Client: What is the target, and where does the binder sit?

Consultant: It is a PD-(D/E)XK endonuclease-like domain-containing protein from Thermofilum sp. The site is a largely hydrophobic helical surface, bordered by loops and an exposed strand edge.

Client: The target sequence is: MPDPLALVRAALARAERARALREAGLEPVFYVTELVRGGRGGGSGAGAGRELHRRLWGLDPFDVVNAERWAGPLPLAWRFRFGWVYGVCDLAVFERGRLLKVVEVKSYGAVKRAERAQAALYGLLAALNFLAKPEVTVWFPCGEVAVRDWELLAMDALSKREGVNRARPI

The starting minibinder, with 64 residues, is: MDEEEVTTEEELEKLRKLFDEFGVDFPPFEEVLELSGNSSELLPFLQWFATFFREYKRRRRRRR

Structure prediction before any mutation:
């Protein structure tokens, strides 16, 4: 397996790069939520991203890899042809430095198609960053449900965005 | 000659082509292989990715 510390460091650096590029307006960067719902990149997410970055400032890659079990929010990003995809996974779970699963946390309501696609995109971003196939789940107060076929859901969300990007505004 | 090493390199080349086709940055698997030594654990992950991208490519074609 790859050096877990190097992977976590690279993942955090990649996420910070995507966030910085979005703030500077230098490259297209889409939040996972925007990608799933078909929204434009940019906008009100800049302030939220800045605030989240402050909360994650103390995240030490060493703590993630050296814990018997680590669970917490994790920023994830990856570059695609149409632009970057960036988001903060609600809960990423590592065990002895290995990615186990990605959890979308819901406090109320049923799991909808868009929310399953959101969880699936976090799963894909995590797989690319950590070179491992995670479990992808949605957690409710009453239980935890696996997202079936999350890989295909993630690619469906990406393919919808690719189609929009082909029609460039003049 | 280790069959796993030959199979891993072949799968990496297939994945590189798939990533290029979809315009996705290729993960640094070659660097990872050098750091980890024997990467037999990496082969199932590479095969999973190749299968998933091929299925996605097939679904894209049916949508046209």
């Amino acid at each position: 397996m790859p050096d877990p510390l190097a992977l976590v460091r690279a993942a955090l650096a990649r996420a910070e790069r995507a966030r910085a590029l979005r703030e500077a307006g230098l490259e297209p960067v889409f939040y996972v939520t925007e990608l799933v719902r078909g929204g434009r990149g940019g906008g009100s997410g800049a302030g939220a991203g800045r605030e989240l970055h402050r909360r994650l400032w103390g995240l030490d890659p060493f703590d993630v890899v050296n814990a018997e079990r680590w669970a917490g929010p994790l920023p994830l990003a990856w570059r695609f042809r149409f632009g970057w995809v960036y988001g903060v996974c609600d809960l990423a779970v590592f065990e002895r430095g290995r990615l186990l699963k990605v959890v979308e946390v819901k406090s109320y309501g049923a799991v909808k198609r868009a929310e399953r696609a959101q969880a699936a995109l976090y799963g894909l971003l995590a797989a690319l960053n950590f070179l491992a196939k995670p479990e992808v789940t949605v957690w409710f107060p009453c239980g935890e449900v696996a997202v079936r076929d999350w890989e295909l859901l993630a690619m469906d969300a990406l393919s919808k965005r690719e189609g929009v990007n082909r029609a460039r505004p003049i | 000659m280790d069959e796993e090493e030959v199979t891993t390199e072949e799968e990496l080349e297939k994945l590189r082509k798939l990533f290029d086709e979809f315009g996705v940055d290729f993960p640094p698997f070659e660097e990872v292989l050098e750091l980890s030594g024997n990467s037999s654990e990496l082969l199932p992950f590479l095969q999973w990715f190749a299968t998933f991208f091929r299925e996605y490519k097939r679904r894209r074609r049916r949508r046209r």

How should I read your answers?

Consultant: All structures and outcomes come from a prediction model, so real binding may differ. Each mutant changes one binder residue and is compared with the parent, the best design so far.

Client: What does P28S do? This proline in the binder's second helix has no stable contact with the target.

Consultant: It is predicted to diminish binding, and the model cannot place the mutant reliably. Contacts don't explain this; proline's rigidity may help shape the start of the helix.

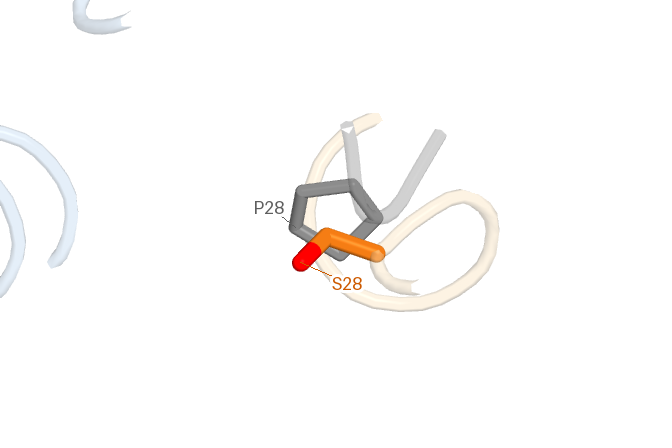
P28S laid onto the parent's pose, with the old side chain gray and the new one orange; target residues, blue in these close-ups, are too distant to appear. The close-ups each come from a single predicted structure, whose polar contacts are dashed; the description keeps to bonds found in a majority of the models.

Client: And R59K, in the third helix, where arginine rests against target L152?

Consultant: Predicted binding is essentially unchanged. Lysine only grazes L152, which suggests that this contact contributes little.

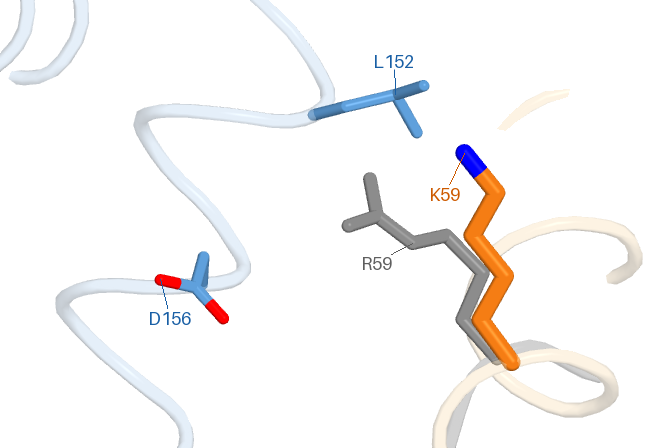
R59K with target L152 and D156.

Client: W48, in the same helix, touches target A127, K133, W150 and E151, and hydrogen-bonds to E151. What about W48Q?

Consultant: The mutation is predicted to diminish binding, leaving the binder's position uncertain. Glutamine can donate a hydrogen bond, but probably cannot replace the broad surface of the indole ring.

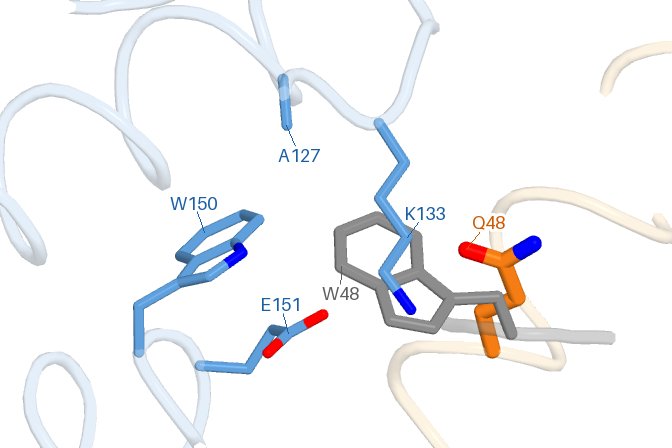
W48Q with target A127, K133, W150 and E151.

Client: What if W48R puts arginine among those same residues?

Consultant: That is predicted to diminish binding sharply, again without a dependable pose. Arginine might seem a partner for target E151, but it brings positive charge near target K133 and, like glutamine, lacks the aromatic ring.

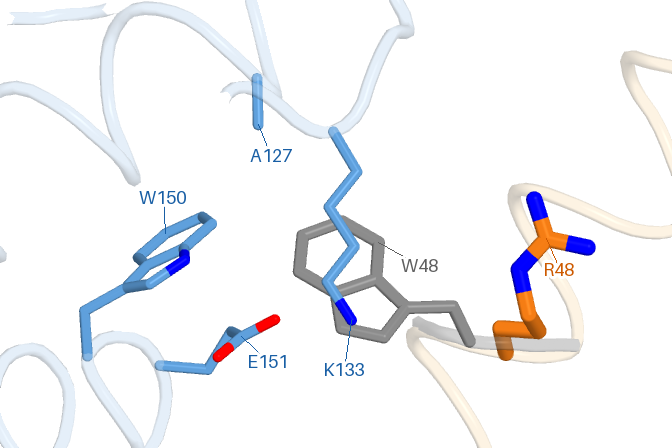
W48R with target A127, K133, W150 and E151.

Client: V24 lies in the loop after the binder's first helix, against target F80. How does V24I fare?

Consultant: It is predicted to boost binding, so it becomes the parent. Isoleucine keeps F80 and also reaches target L128 and M155. Its extra carbon probably fills hydrophobic space while preserving valine's branching next to the backbone.

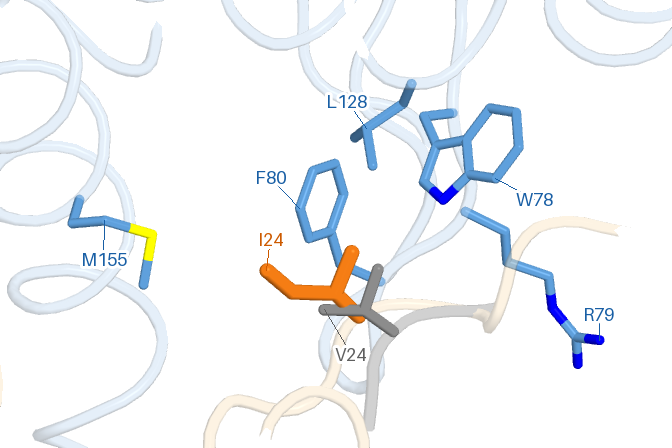
V24I with target W78, R79, F80, L128 and M155.

Client: How about F45W? This third-helix phenylalanine lies over target A127, L131 and A132.

Consultant: The model predicts no appreciable change in binding. Tryptophan retains L131 and A132 and hydrogen-bonds to the A127 backbone. Either aromatic ring seems to cover this patch adequately, and the parent keeps F45.

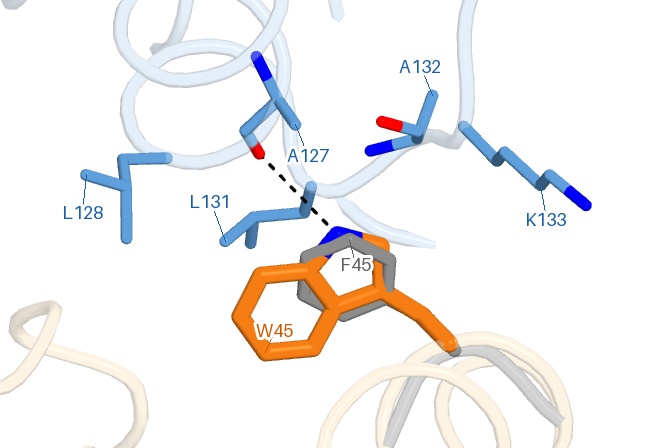
F45W with target A127, L128, L131, A132 and K133.

Client: I24 now touches target F80, L128 and M155. What happens with I24L?

Consultant: The swap is predicted to diminish binding severely, and no reliable arrangement emerges. Leucine is the same size but branches farther from the backbone. Valine and isoleucine both branch at the beta carbon, which may suit this space and the loop's extended shape.

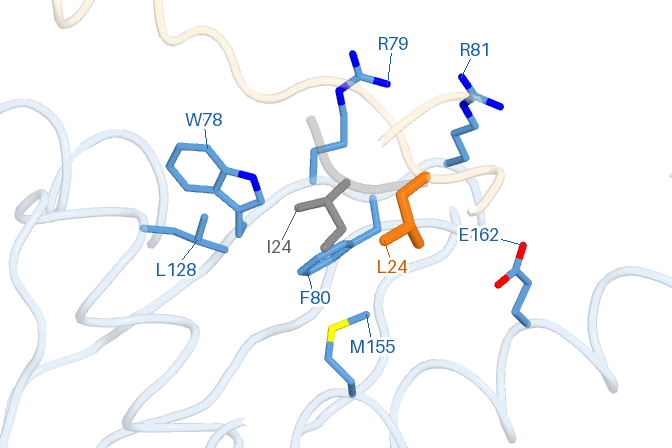
I24L with target residues including F80, L128 and M155.

Client: Its neighbor G23 makes a backbone-to-backbone hydrogen bond with target R81. And G23I?

Consultant: Expect it to diminish binding greatly. The binder shifts, I23 just brushes target V164, and binder F19 and I24 both lose target L128, with I24 also leaving M155. The loop probably needs a backbone conformation that glycine adopts easily and isoleucine does not.

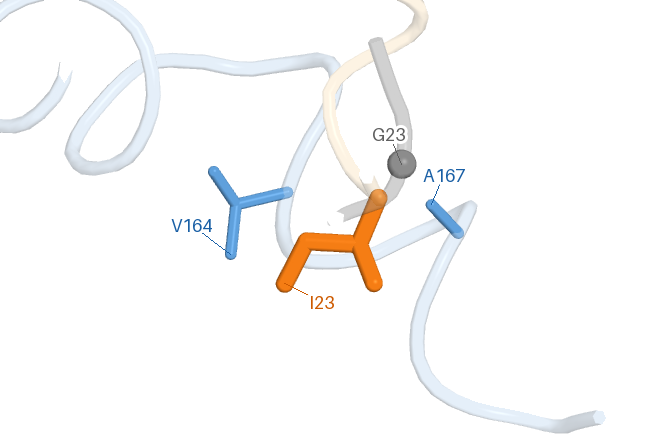
G23I with target V164 and A167, the parent laid onto the new pose.

Client: In the second helix, V32 contacts target P2 and L131. What does V32N do?

Consultant: This mutation is predicted to boost binding substantially and joins V24I in the parent. Asparagine touches target L7 and L131 and hydrogen-bonds to the backbone of target L128 and N129. The interface also rearranges: binder P28 and F29 take over target W78 from D25 and P27, F29 gains target L128, and I24 leaves target M155. The short amide likely anchors the helix by satisfying backbone groups that valine cannot.

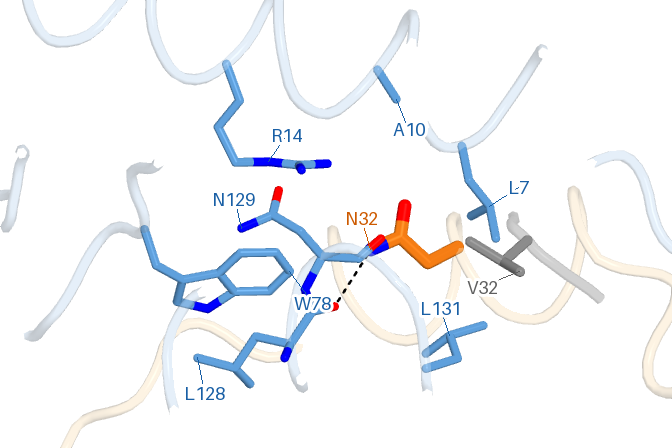
V32N with target residues including L7, L128, N129 and L131, the parent laid onto the new pose.

Client: One turn along, L35 leans on target A6. What about L35E?

Consultant: It is predicted to diminish binding markedly. Glutamate ends up near target D3, and binder P28 and F29 lose target W78 as several earlier contacts return. Repulsion between the acids, together with the loss of a hydrophobic contact, probably unseats the helix.

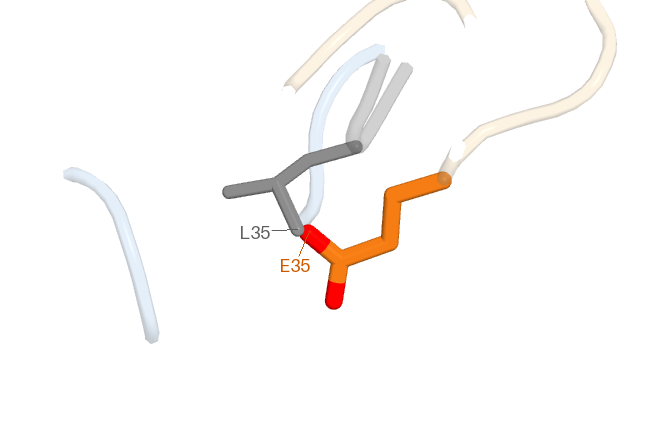
L35E, with the parent laid onto the new pose and no target residue near enough to draw.

Client: R60, late in the third helix, only skims target S159. How does R60Y compare?

Consultant: Binding is predicted to stay about level. Tyrosine skims target N165 instead, and a salt bridge appears between binder E41 and target R98 without evident benefit. Position 60 looks peripheral, so R60 stays.

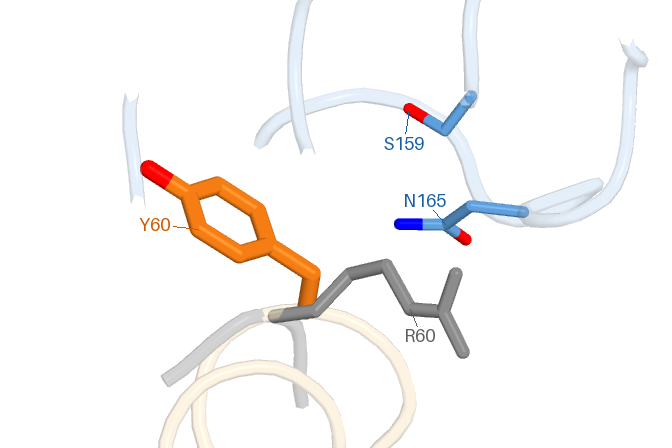
R60Y with target S159 and N165.

Client: Back at the leucine touching target A6, what does L35M do?

Consultant: It leaves predicted binding much as it is, and the parent retains leucine. Methionine keeps the A6 contact. Taken with the glutamate mutant, this suggests that hydrophobic character matters more here than exact shape.

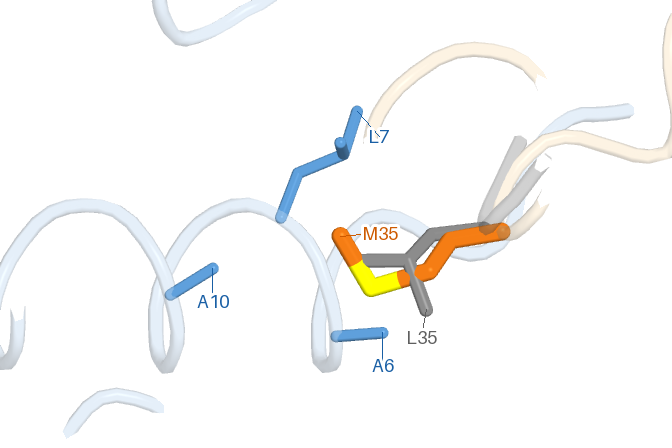
L35M with target A6, L7 and A10.

Client: In the current parent, I24 sits against target F80 and L128. And I24Q?

Consultant: Glutamine is predicted to diminish binding heavily. It finds no lasting partner, and binder F19, D20 and F22 lose target L128, R81 and M155, respectively. New third-helix contacts, including a salt bridge from R60 to target E162, do not compensate. A polar side chain without beta branching seems ill suited to this hydrophobic spot.

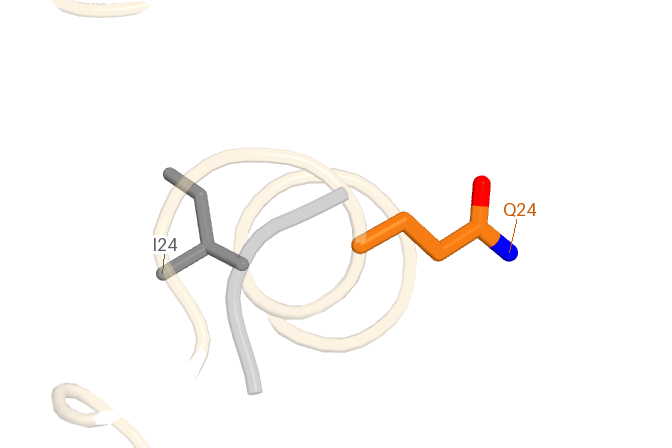
I24Q, with the parent laid onto the new pose and no target residue within drawing range.

Client: What about F45R, replacing the ring over target A127, L131 and A132?

Consultant: The prediction is that it diminishes binding considerably. Arginine touches target M1 and L131 but gives up A127 and A132, while binder F19 and F29 lose target L128. A flexible, charged chain probably covers this nonpolar patch less well than either aromatic residue.

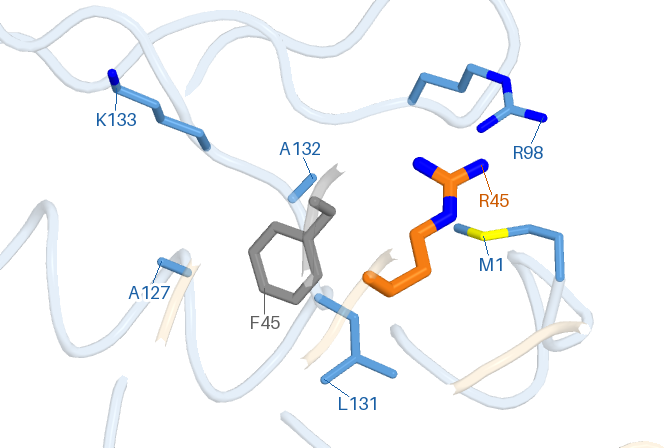
F45R with target residues including M1, A127, L131 and A132.

Client: E21, in the first helix, makes glancing contact with target R81. What does E21Q change?

Consultant: Little, as far as predicted binding goes. Glutamine makes the same slight contact, so the negative charge appears to add little. E21 remains.

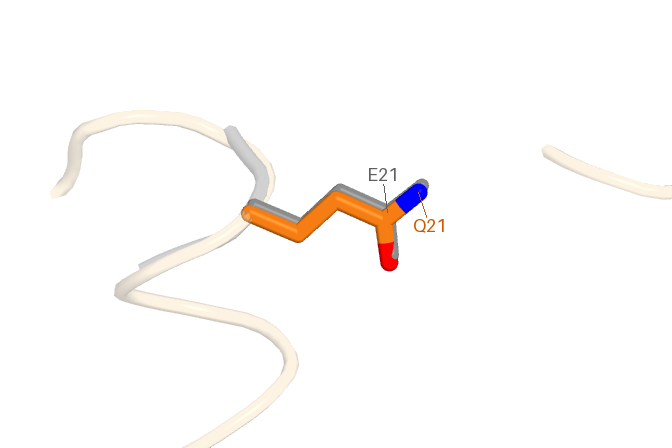
E21Q, with no target residue close enough to show.

Client: Next door, F22 rests on target M155. How does F22R fare?

Consultant: It is predicted to diminish binding by a wide margin, and the model cannot settle on a placement. Arginine is probably a poor partner for methionine, and losing the ring may also disturb the binder's own core.

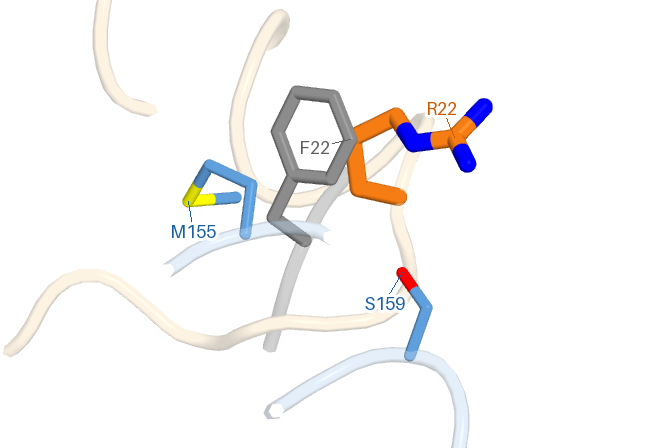
F22R with target M155 and S159.

Client: R59 now forms a salt bridge with target D149 as well as touching L152. What about R59I?

Consultant: No real difference in binding is predicted, and the parent keeps arginine. Isoleucine maintains the L152 contact without the salt bridge. Exposed charge pairs often contribute little because water competes for both partners, which may apply here.

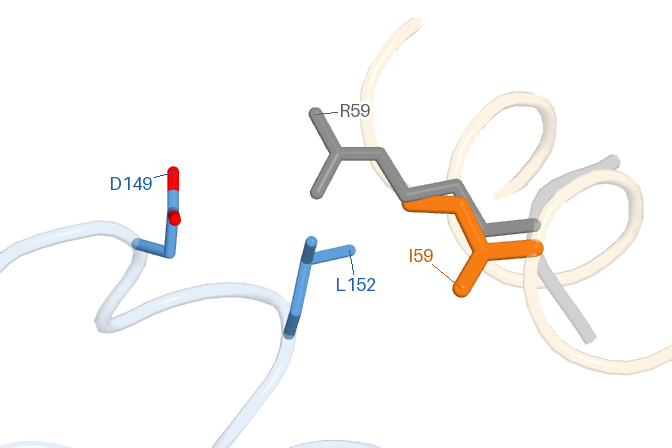
R59I with target D149 and L152.

Client: L33, in the second helix, touches target L131. What does L33T do?

Consultant: Threonine is predicted to diminish binding strongly. It has no persistent target contact, binder F29 loses target W78 and L128, and N32 loses its hydrogen bond to L128. Binder L35 meets L131 instead. Shorter and less favorable in helices, threonine may fail to hold this segment in position.

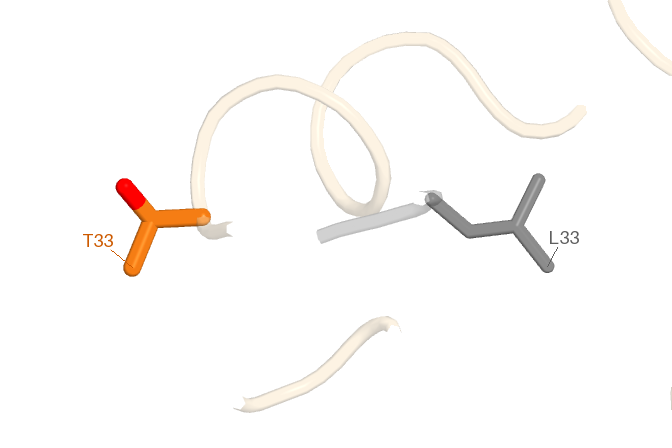
L33T, with the parent laid onto the new pose and no target residue near enough to appear.

Client: N32 touches target L7 and L131 and bonds to the backbone of L128 and N129. What happens with N32K?

Consultant: The model expects it to diminish binding greatly. Lysine only brushes target A10, the hydrogen bonds disappear, and binder P28 and F29 surrender target W78 to D25 and P27. Lysine can donate hydrogen bonds, but is probably too long, and too costly to bury, to replace the compact amide.

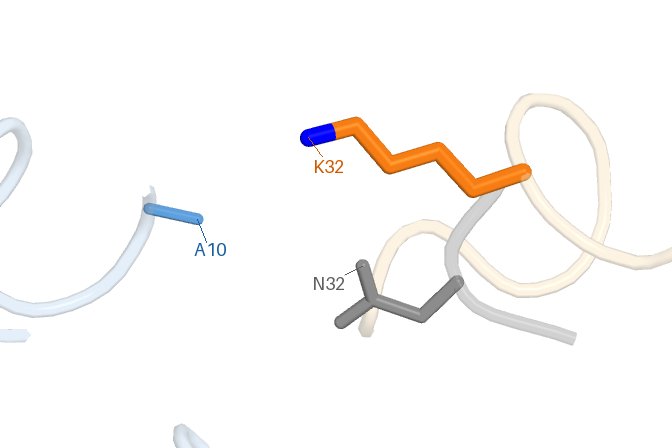
N32K with target A10, the parent laid onto the new pose.

Client: Which design comes out best overall?

Consultant: The one carrying V24I and V32N. It is predicted to bind far better than the start, and its interface is modelled with confidence.

Its sequence is: MDEEEVTTEEELEKLRKLFDEFGIDFPPFEENLELSGNSSELLPFLQWFATFFREYKRRRRRRR

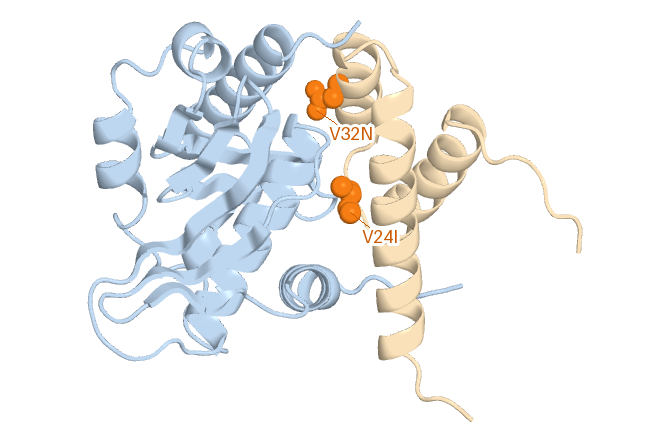
The final complex, with the target pale blue, the binder pale orange and the side chains from V24I and V32N as orange spheres.

Client: So what does this target want from a binder?

Consultant: The predictions favor broad hydrophobic coverage with precisely placed hydrogen bonds. At the target's R79 to R81 edge, they favor backbone pairing, with glycine at binder position 23 and a beta-branched hydrophobe, preferably isoleucine, at 24. In the second helix, they favor proline at 28, asparagine at 32 for the target's L128 and N129 backbone, leucine at 33, and leucine or methionine at 35.

Aromatics are favored too: phenylalanine at 22 against target M155, phenylalanine or tryptophan at 45, and tryptophan at 48. Binder F19, F29, F49, F52, F53 and Y56 extend that coverage, though no mutant tests them. Positions 21, 59 and 60 tolerate the replacements tried.

The predictions argue against arginine at 22, 45 or 48, lysine at 32, and an acid at 35 near target D3. They also disfavor bulk at 23, leucine at 24, and polar replacements at 24, 28, 33 or 48.